# Side-chain variants of a minibinder against the endonuclease Vsr

Target, the DNA mismatch endonuclease Vsr: MADVHDKATRSKNMRAIATRDTAIEKRLASLLTGQGLAFRVQDASLPGRPDFVVDEYRCVIFTHGCFWHHHHCYLFKVPATRTEFWLEKIGKNVERDRRDISRLQELGWRVLIVWECALRGREKLTDEALTERLEEWICGEGASAQIDTQGIHLLA

Starting minibinder, 67 residues: MSEDERTDPIFVEEWDKSVDEMERLYNQDSAGLTKAVDERLWAKFEKRINARLDKLDVEVAEERRQQ

Co-folded model of the target and the binder:
């Protein structure tokens, strides 16, 4: 029975995701836990308060809501009502995202963005596809990247 | 904290409901109706969030009258 020594890590990771996390944060936490990766969550000491920090591989991971962070996919549309309010709100998020990513990279962190469309919705990736991309990127030496419904791509 | 940040949990909640409904409707409808399902998602989301924004506007006005 090989699971006995992994119970403490699973219990620690499950406590880390027991707070009021979004559905996409919970899915990603479950995938990382299933890979046996140790991680910290919501680290306020780092720019952008990354949703996940994997110290062993010097990387951080954000789950981004596609509407809130203006992802160019089917989960984004400019609202027809209160349009100025929404464009201002979303625009502030996009500017903050760019600044936080840049600052994290300056501090020596690799950054992964996992978009909501890859984690839920009608075009979400399977657990197998997500796990493969997460493991390869986290454990490798690849530059900062993003995961969407088409797979993994370098950040622009 | 901006007013946007104060209302963010409400927006996230309504968005999550809308995406959940989209998945359910997609599973019920044929693939050929995907555009119609997406349009229904957006219409419902905007209707729900505008209702909450209208309520917030009323609450802010009430707070100002009570000063």
């Amino acid at each position: 029975m090989a699971d006995v020594h992994d119970k403490a890590t699973r219990s620690k990771n499950m406590r880390a995701i027991a707070t009021r996390d979004t559905a996409i944060e919970k899915r990603l936490a479950s995938l990382l836990t299933g890979q046996g990766l140790a991680f910290r969550v919501q680290d306020a000491s780092l720019p952008g308060r990354p949703d996940f920090v994997v110290d062993e591989y010097r990387c951080v991971i954000f789950t981004h809501g596609c509407f809130w962070h203006h992802h160019h996919c089917y989960l984004f549309k400019v609202p027809a009502t209160r349009t100025e309010f929404w464009l201002e709100k979303i625009g502030k998020n996009v500017e903050r995202d760019r600044r936080d990513i840049s600052r994290l990279q300056e501090l020596g962190w690799r950054v992964l963005i996992v978009w909501e469309c890859a984690l839920r919705g009608r075009e979400k990736l399977t657990d197998e596809a997500l796990t493969e991309r997460l493991e390869e990127w986290i454990c490798g030496e690849g530059a900062s990247a993003q995961i969407d419904t088409q797979g993994i791509h370098l950040l622009a | 904290m901006s007013e946007d940040e104060r209302t963010d949990p409400i927006f996230v909640e309504e968005w999550d409901k809308s995406v959940d409904e989209m998945e359910r409707l997609y599973n019920q409808d044929s693939a050929g109706l995907t555009k119609a399902v997406d349009e229904r998602l957006w219409a419902k989301f905007e209707k729900r969030i505008n209702a909450r924004l209208d309520k917030l506007d009323v609450e802010v006005a009430e707070e100002r009258r009570q000063q």

The site on Vsr consists largely of loops. It includes aromatic residues (Phe67, Trp68, Trp86), the stretch from Pro79 to Arg82, and a basic segment from Arg120 to Lys124. The binder meets it with two helices. All structures and outcomes here come from computational prediction, and none from an assay.

## Trial 1: p.Ile49Met

With p.Ile49Met introduced, predicted affinity holds about steady. Ile49, on binder helix 2, rests against target Trp86, and methionine keeps that contact although the pose shifts. Either hydrophobic side chain appears to serve. The starting sequence remains the working design.

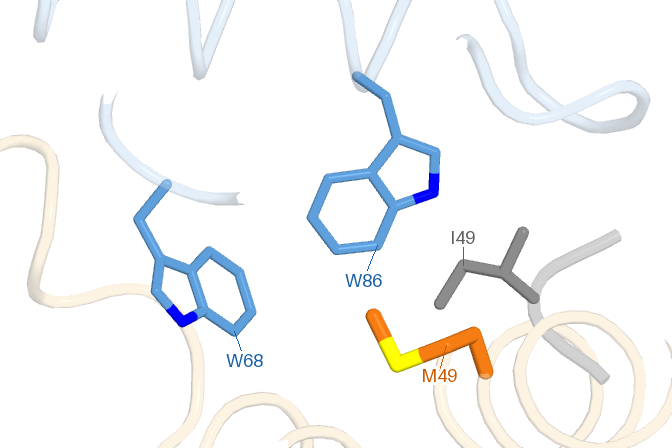
p.Ile49Met beside target Trp68 and Trp86, with the old side chain gray, the new one orange and target residues blue. Dashes in these pictures mark polar contacts in a single prediction; the discussion ignores those that don't recur across predictions.

## Trial 2: p.Phe45Met

The sequence containing p.Phe45Met is predicted to bind more loosely. Phe45, on binder helix 2, lies against target Phe67, whereas the methionine variant cannot be placed reliably. A flexible chain may substitute poorly for contact between rings, and Phe45 stays.

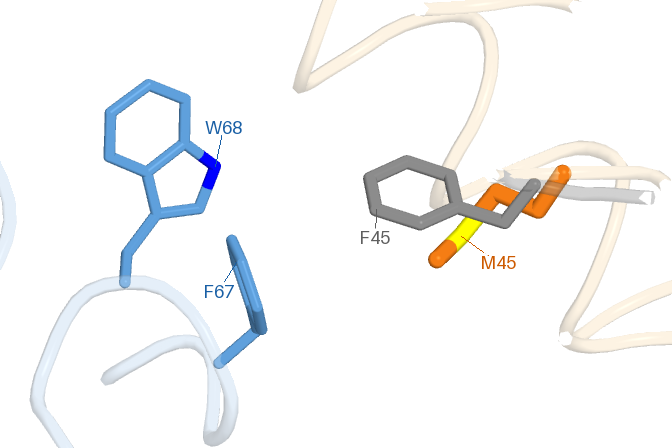
p.Phe45Met with target Phe67 and Trp68.

## Trial 3: p.Trp42Glu

For p.Trp42Glu, the predicted outcome is a large loss of affinity. Trp42, on binder helix 2, covers target Phe67, Leu75, Phe76 and Lys77. The variant has no dependable binding geometry, plausibly because a small, charged side chain cannot cover this mostly nonpolar patch. The mutation is dropped.

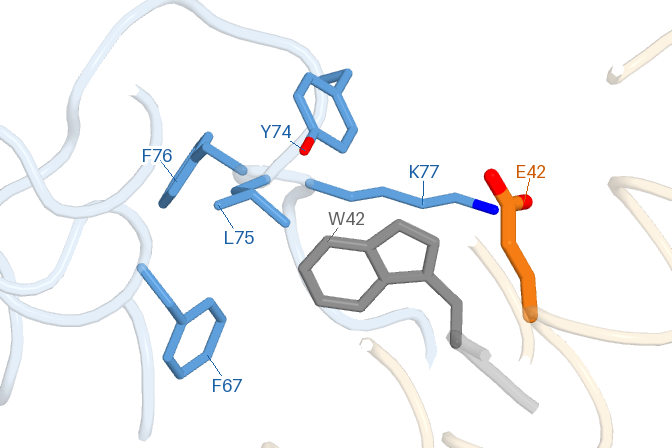
p.Trp42Glu laid onto the working design's pose, with target Phe67, Leu75, Phe76 and Lys77.

## Trial 4: p.Trp15Phe

If the binder takes on p.Trp15Phe, its engagement with Vsr is expected to be impaired. Trp15, on binder helix 1, contacts target Phe67, Trp68, Leu75 and Glu116, and hydrogen-bonds to Glu116. Phenylalanine is smaller and lacks a side-chain donor, which may explain the loss, although its placement is uncertain. Trp15 stays.

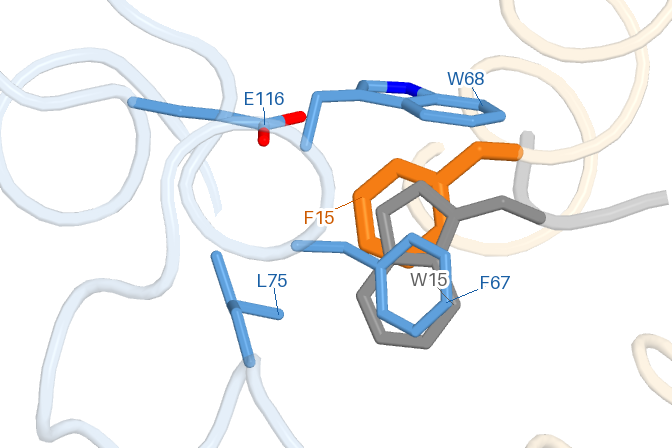
p.Trp15Phe among target Phe67, Trp68, Leu75 and Glu116.

## Trial 5: p.Leu53Asp

The p.Leu53Asp variant's affinity is estimated to be far below the working design's. Leu53, on binder helix 2, nestles against target Arg82, Phe85 and Trp86. No trustworthy complex emerges with aspartate; burying a carboxylate beside two rings probably costs more than the nearby arginine repays. Leucine is retained.

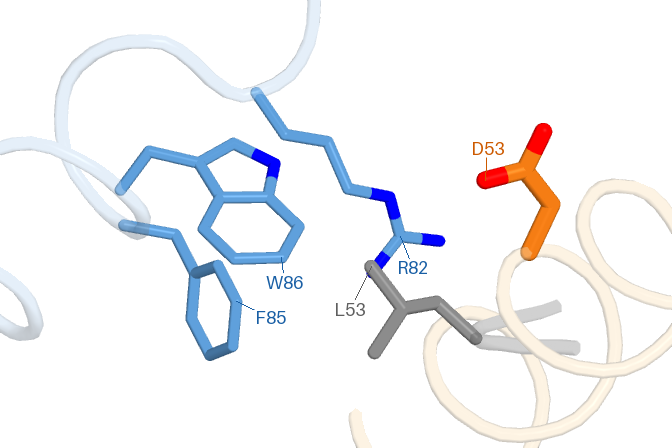
p.Leu53Asp laid onto the working design's pose, with target Arg82, Phe85 and Trp86.

## Trial 6: p.Glu46Lys

After p.Glu46Lys, the binder is predicted to hold Vsr far more loosely. Glu46, on binder helix 2, touches target Pro79 and hydrogen-bonds to the backbone of Ala80 and Thr81 and to the Thr81 side chain. Lysine cannot act as an acceptor, a likely reason the variant's pose is unresolved. It is set aside.

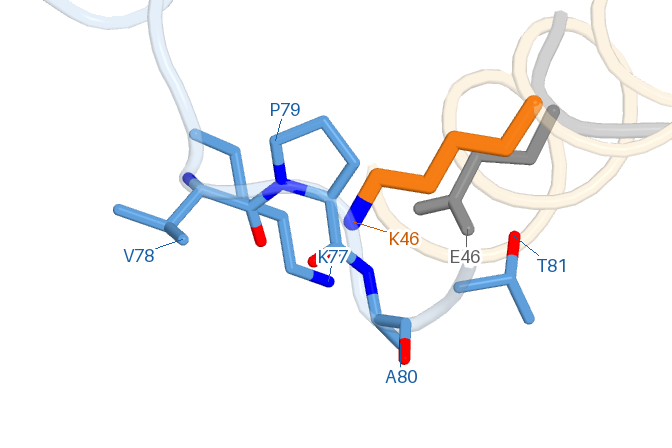
p.Glu46Lys laid onto the working design's pose, with target Pro79, Ala80 and Thr81.

## Trial 7: p.Trp15Tyr and p.Asn50Asp

With p.Trp15Tyr and p.Asn50Asp introduced, computed affinity falls. The first shrinks the ring facing target Phe67, Trp68 and Leu75. The second puts a charge where binder Asn50, on helix 2, hydrogen-bonds to target Thr81. The new contacts are uncertain and this trial cannot separate the mutations. Neither is kept.

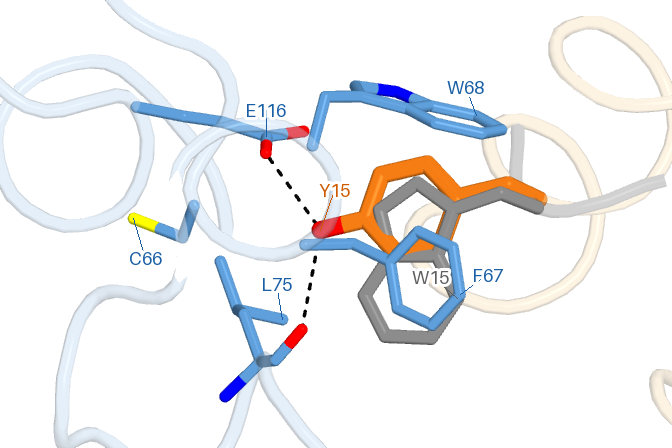
p.Trp15Tyr with target Cys66, Phe67, Trp68, Leu75 and Glu116.

## Trial 8: p.Trp15Arg

The sequence containing p.Trp15Arg is modelled as binding much more loosely. Arginine could in principle pair with target Glu116, but no reliable arrangement appears. The nonpolar surface of target Phe67, Trp68 and Leu75 probably suits an indole much better than a charged group. The working design is unchanged.

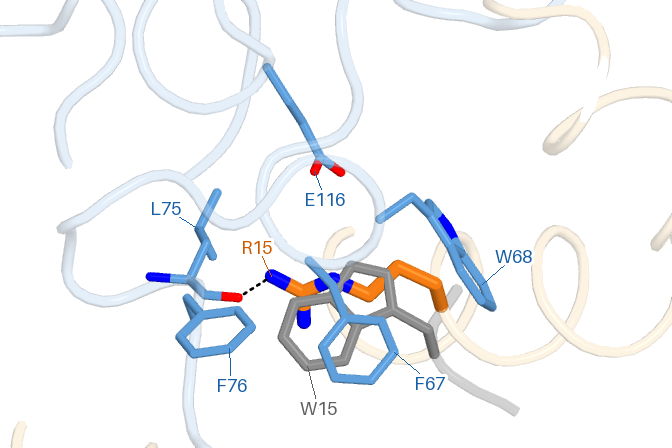
p.Trp15Arg near target Phe67, Trp68, Leu75 and Glu116.

## Trial 9: p.Trp15Tyr

For p.Trp15Tyr alone, the prediction is a loss of affinity, so the decline in trial 7 need not involve p.Asn50Asp. The pose is again doubtful. Tyrosine offers both a ring and a donor, which suggests that tryptophan's size and its geometry toward target Glu116 matter. Binder Trp15 remains.

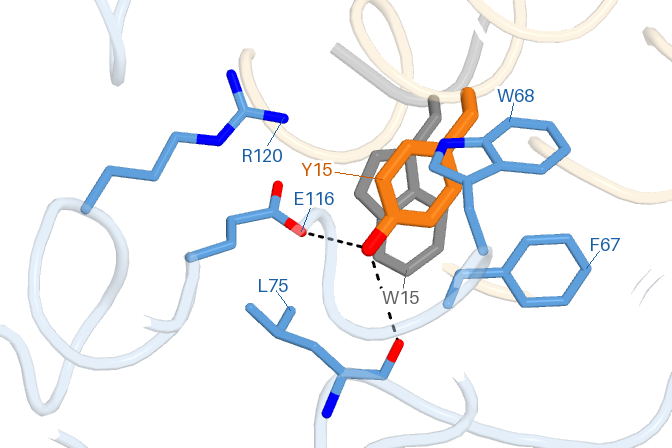
p.Trp15Tyr with target Phe67, Trp68, Leu75, Glu116 and Arg120.

## Trial 10: p.Glu5Ala

If the binder takes on p.Glu5Ala, engagement is expected to be roughly preserved. Glu5, early in binder helix 1, has no lasting contact with Vsr, and alanine only grazes target Lys89. The position seems peripheral, and the mutation is not adopted.

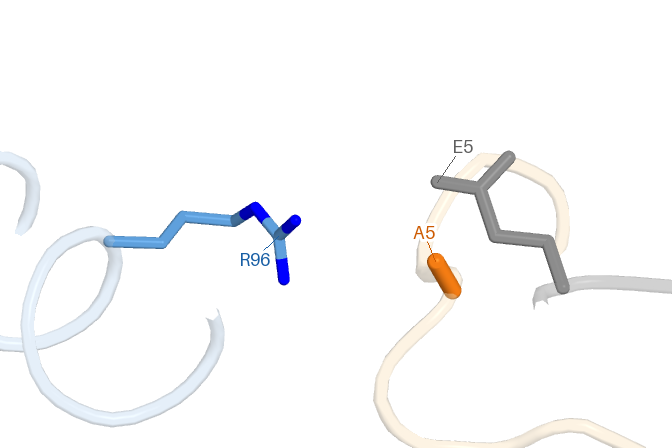
p.Glu5Ala with target Arg96.

## Trial 11: p.Pro9Leu

The p.Pro9Leu variant's affinity is estimated to exceed the working design's. Pro9, in binder helix 1, has no consistent partner, whereas leucine reaches target Ala16. The pose shifts, bringing binder Thr7, Asp8 and Phe11 against target Phe85, Trp68 and Phe67, respectively. Binder Val12 leaves target Trp68, and binder Asp16 loses a backbone hydrogen bond with target Arg120 but escapes the like charge of target Glu116.

Replacing proline may regularize the helix as well as adding nonpolar contact. The mutation joins the working design.

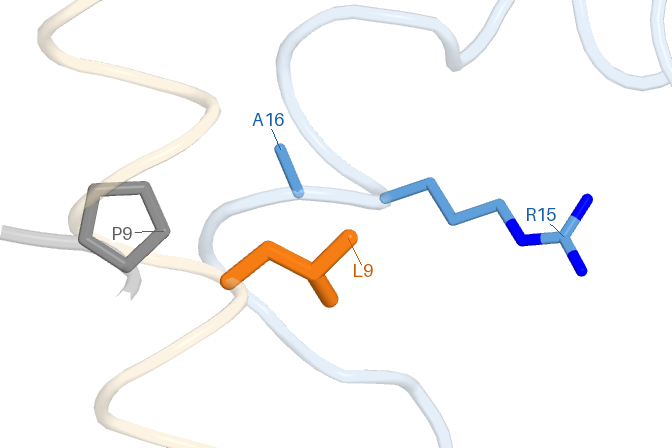
p.Pro9Leu beside target Arg15 and Ala16.

## Trial 12: p.Trp42Glu

After p.Trp42Glu, the Leu9 binder is predicted to hold Vsr far more loosely. In the shifted pose, binder Trp42 lies against target Phe67, Lys77 and Pro79, and glutamate again leaves the complex ill-defined. Both poses seem to need a broad nonpolar face here, so tryptophan stays.

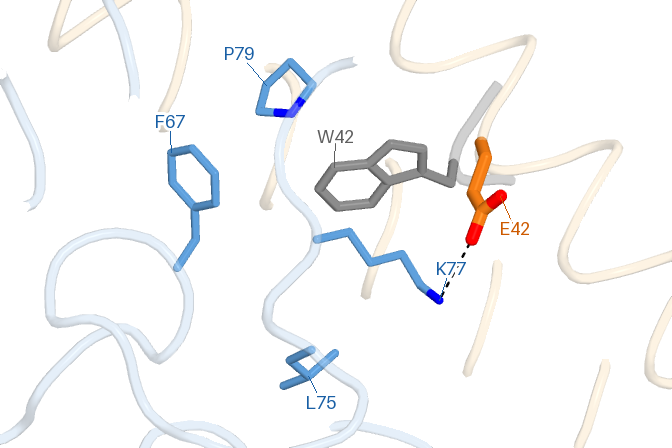
p.Trp42Glu with target Phe67, Leu75, Lys77 and Pro79.

## Trial 13: p.Glu46Leu

With p.Glu46Leu introduced, predicted affinity falls. Leucine only brushes target Pro79 and Ala80, forfeiting glutamate's hydrogen bonds to the Ala80 backbone and Thr81. Binder Asp16 regains its backbone bond with target Arg120, apparently without compensating. Like lysine, leucine points to a need for an acceptor here, and it is rejected.

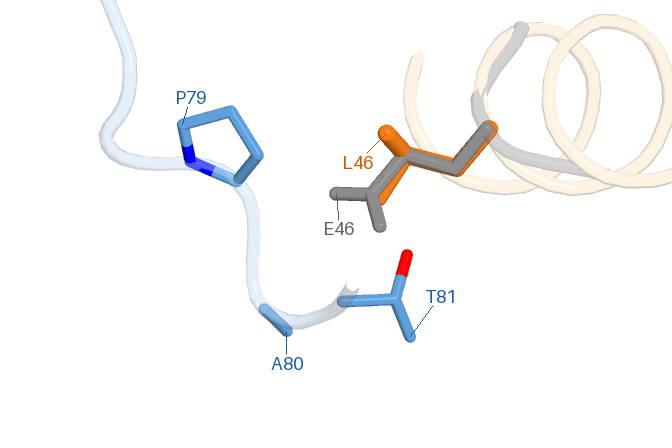
p.Glu46Leu beside target Pro79, Ala80 and Thr81.

## Trial 14: p.Asp8Thr

The sequence containing p.Asp8Thr is computed to bind more loosely. Threonine, on binder helix 1, still meets target Trp68 but loses aspartate's salt bridge to target Lys89. Nearby binder residues gain contacts, while binder Trp15, Trp42 and Glu46 give up interactions with target Glu116, Phe67 and Thr81, respectively. The missing charge pair and these distant losses may both contribute. Asp8 stays.

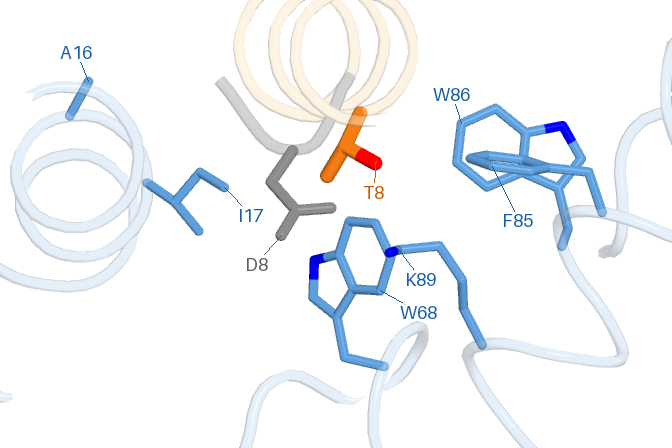
p.Asp8Thr with target Trp68, Phe85, Trp86 and Lys89.

## Trial 15: p.Glu23Leu and p.Leu53Glu

For p.Glu23Leu with p.Leu53Glu, the predicted outcome is a large loss of affinity. Glu23, on binder helix 1, hydrogen-bonds to the target Gly121 backbone and pairs with target Lys124; a leucine side chain can do neither. Binder Glu53 would bring charge against target Trp86, echoing trial 5. The variant cannot be positioned with confidence, and neither mutation can be blamed alone. Both are dropped.

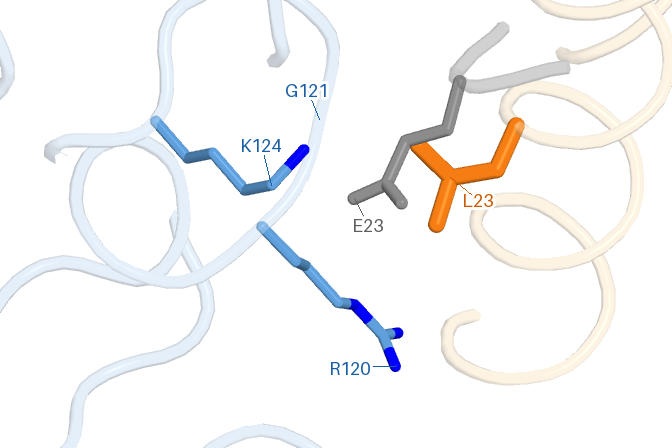
p.Glu23Leu beside target Arg120, Gly121 and Lys124.

## Trial 16: p.Val12Asn

If the binder takes on p.Val12Asn, engagement is expected to be greatly enhanced. Val12, on binder helix 1, has no stable target contact in the working design, whereas asparagine hydrogen-bonds to target Trp68. The amide plausibly supplies a polar partner that valine cannot.

Elsewhere, binder Thr7 and Thr34 gain contact with target Trp86 and Arg122, respectively, and binder Asp16 recovers its backbone bond with target Arg120. Binder Glu46 loses its bond to target Thr81, and binder Ile49 eases away from target Trp86. The mutation is carried forward.

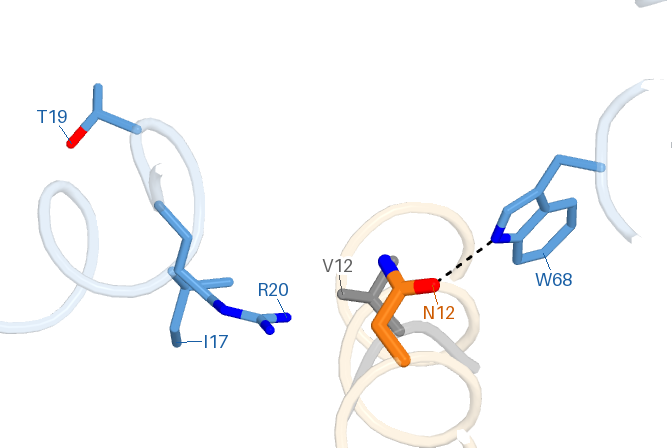
p.Val12Asn with target Ile17, Thr19, Arg20 and Trp68.

## Trial 17: p.Leu33Tyr and p.Ile49Leu

The affinity of the variant with p.Leu33Tyr and p.Ile49Leu is estimated to exceed the working design's. In the binder's loop, Leu33 has no regular partner, but tyrosine lies against target Arg122 as binder Thr34 loses that contact. On binder helix 2, Leu49 fits against target Pro79 and Trp86, where isoleucine only skims Trp86. Binder Met22 and Trp42 lose target Leu75 and Pro79, respectively.

A ring beside arginine and a better-fitting branched chain could each help, but their shares are unknown. Both are kept.

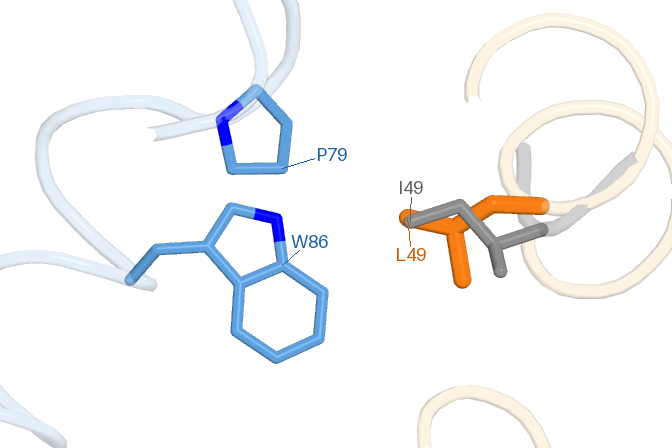
p.Ile49Leu beside target Pro79 and Trp86.

## The final design

The best design carries p.Pro9Leu, p.Val12Asn, p.Leu33Tyr and p.Ile49Leu. It is predicted to bind far better than the start, with a confidently modelled interface.

Final sequence: MSEDERTDLIFNEEWDKSVDEMERLYNQDSAGYTKAVDERLWAKFEKRLNARLDKLDVEVAEERRQQ

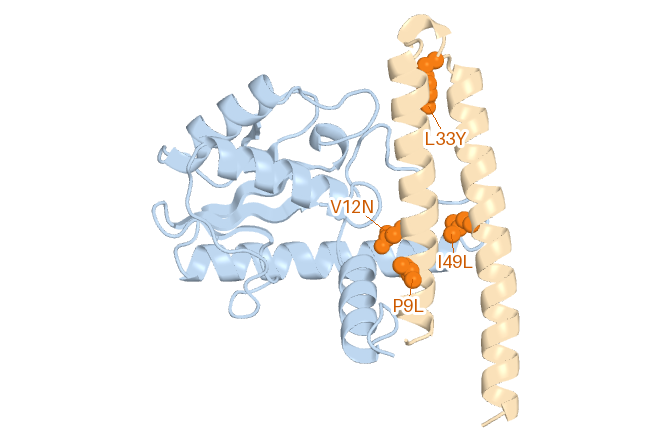
The final complex, with Vsr pale blue, the binder pale orange and side chains that differ from the start as orange spheres.

## What Vsr wants from a binder

The predictions favor a nonpolar core of binder Trp15, Trp42 and Leu53, facing target Phe67, Leu75, Lys77 and Trp86, with phenylalanine preferred to methionine at binder position 45. Position 49 accommodates several hydrophobic side chains, and leucine is preferred to proline at position 9. Binder Tyr33 and Leu49 are favored as a pair.

Around that core, they favor matched polar groups on the binder: Asn12 for target Trp68, Asp8 for target Lys89, and Glu46 for the target backbone at Ala80. Binder acids at positions 16, 20, 23, 54 and 57 also pair with the target's Arg120, Lys124 and Arg82, although none is tested alone.

The predictions most strongly disfavor charge at binder positions 15, 42 and 53, and charge reversal at 46. Smaller rings at 15, leucine at 46 and threonine at 8 carry lesser but clear predicted costs.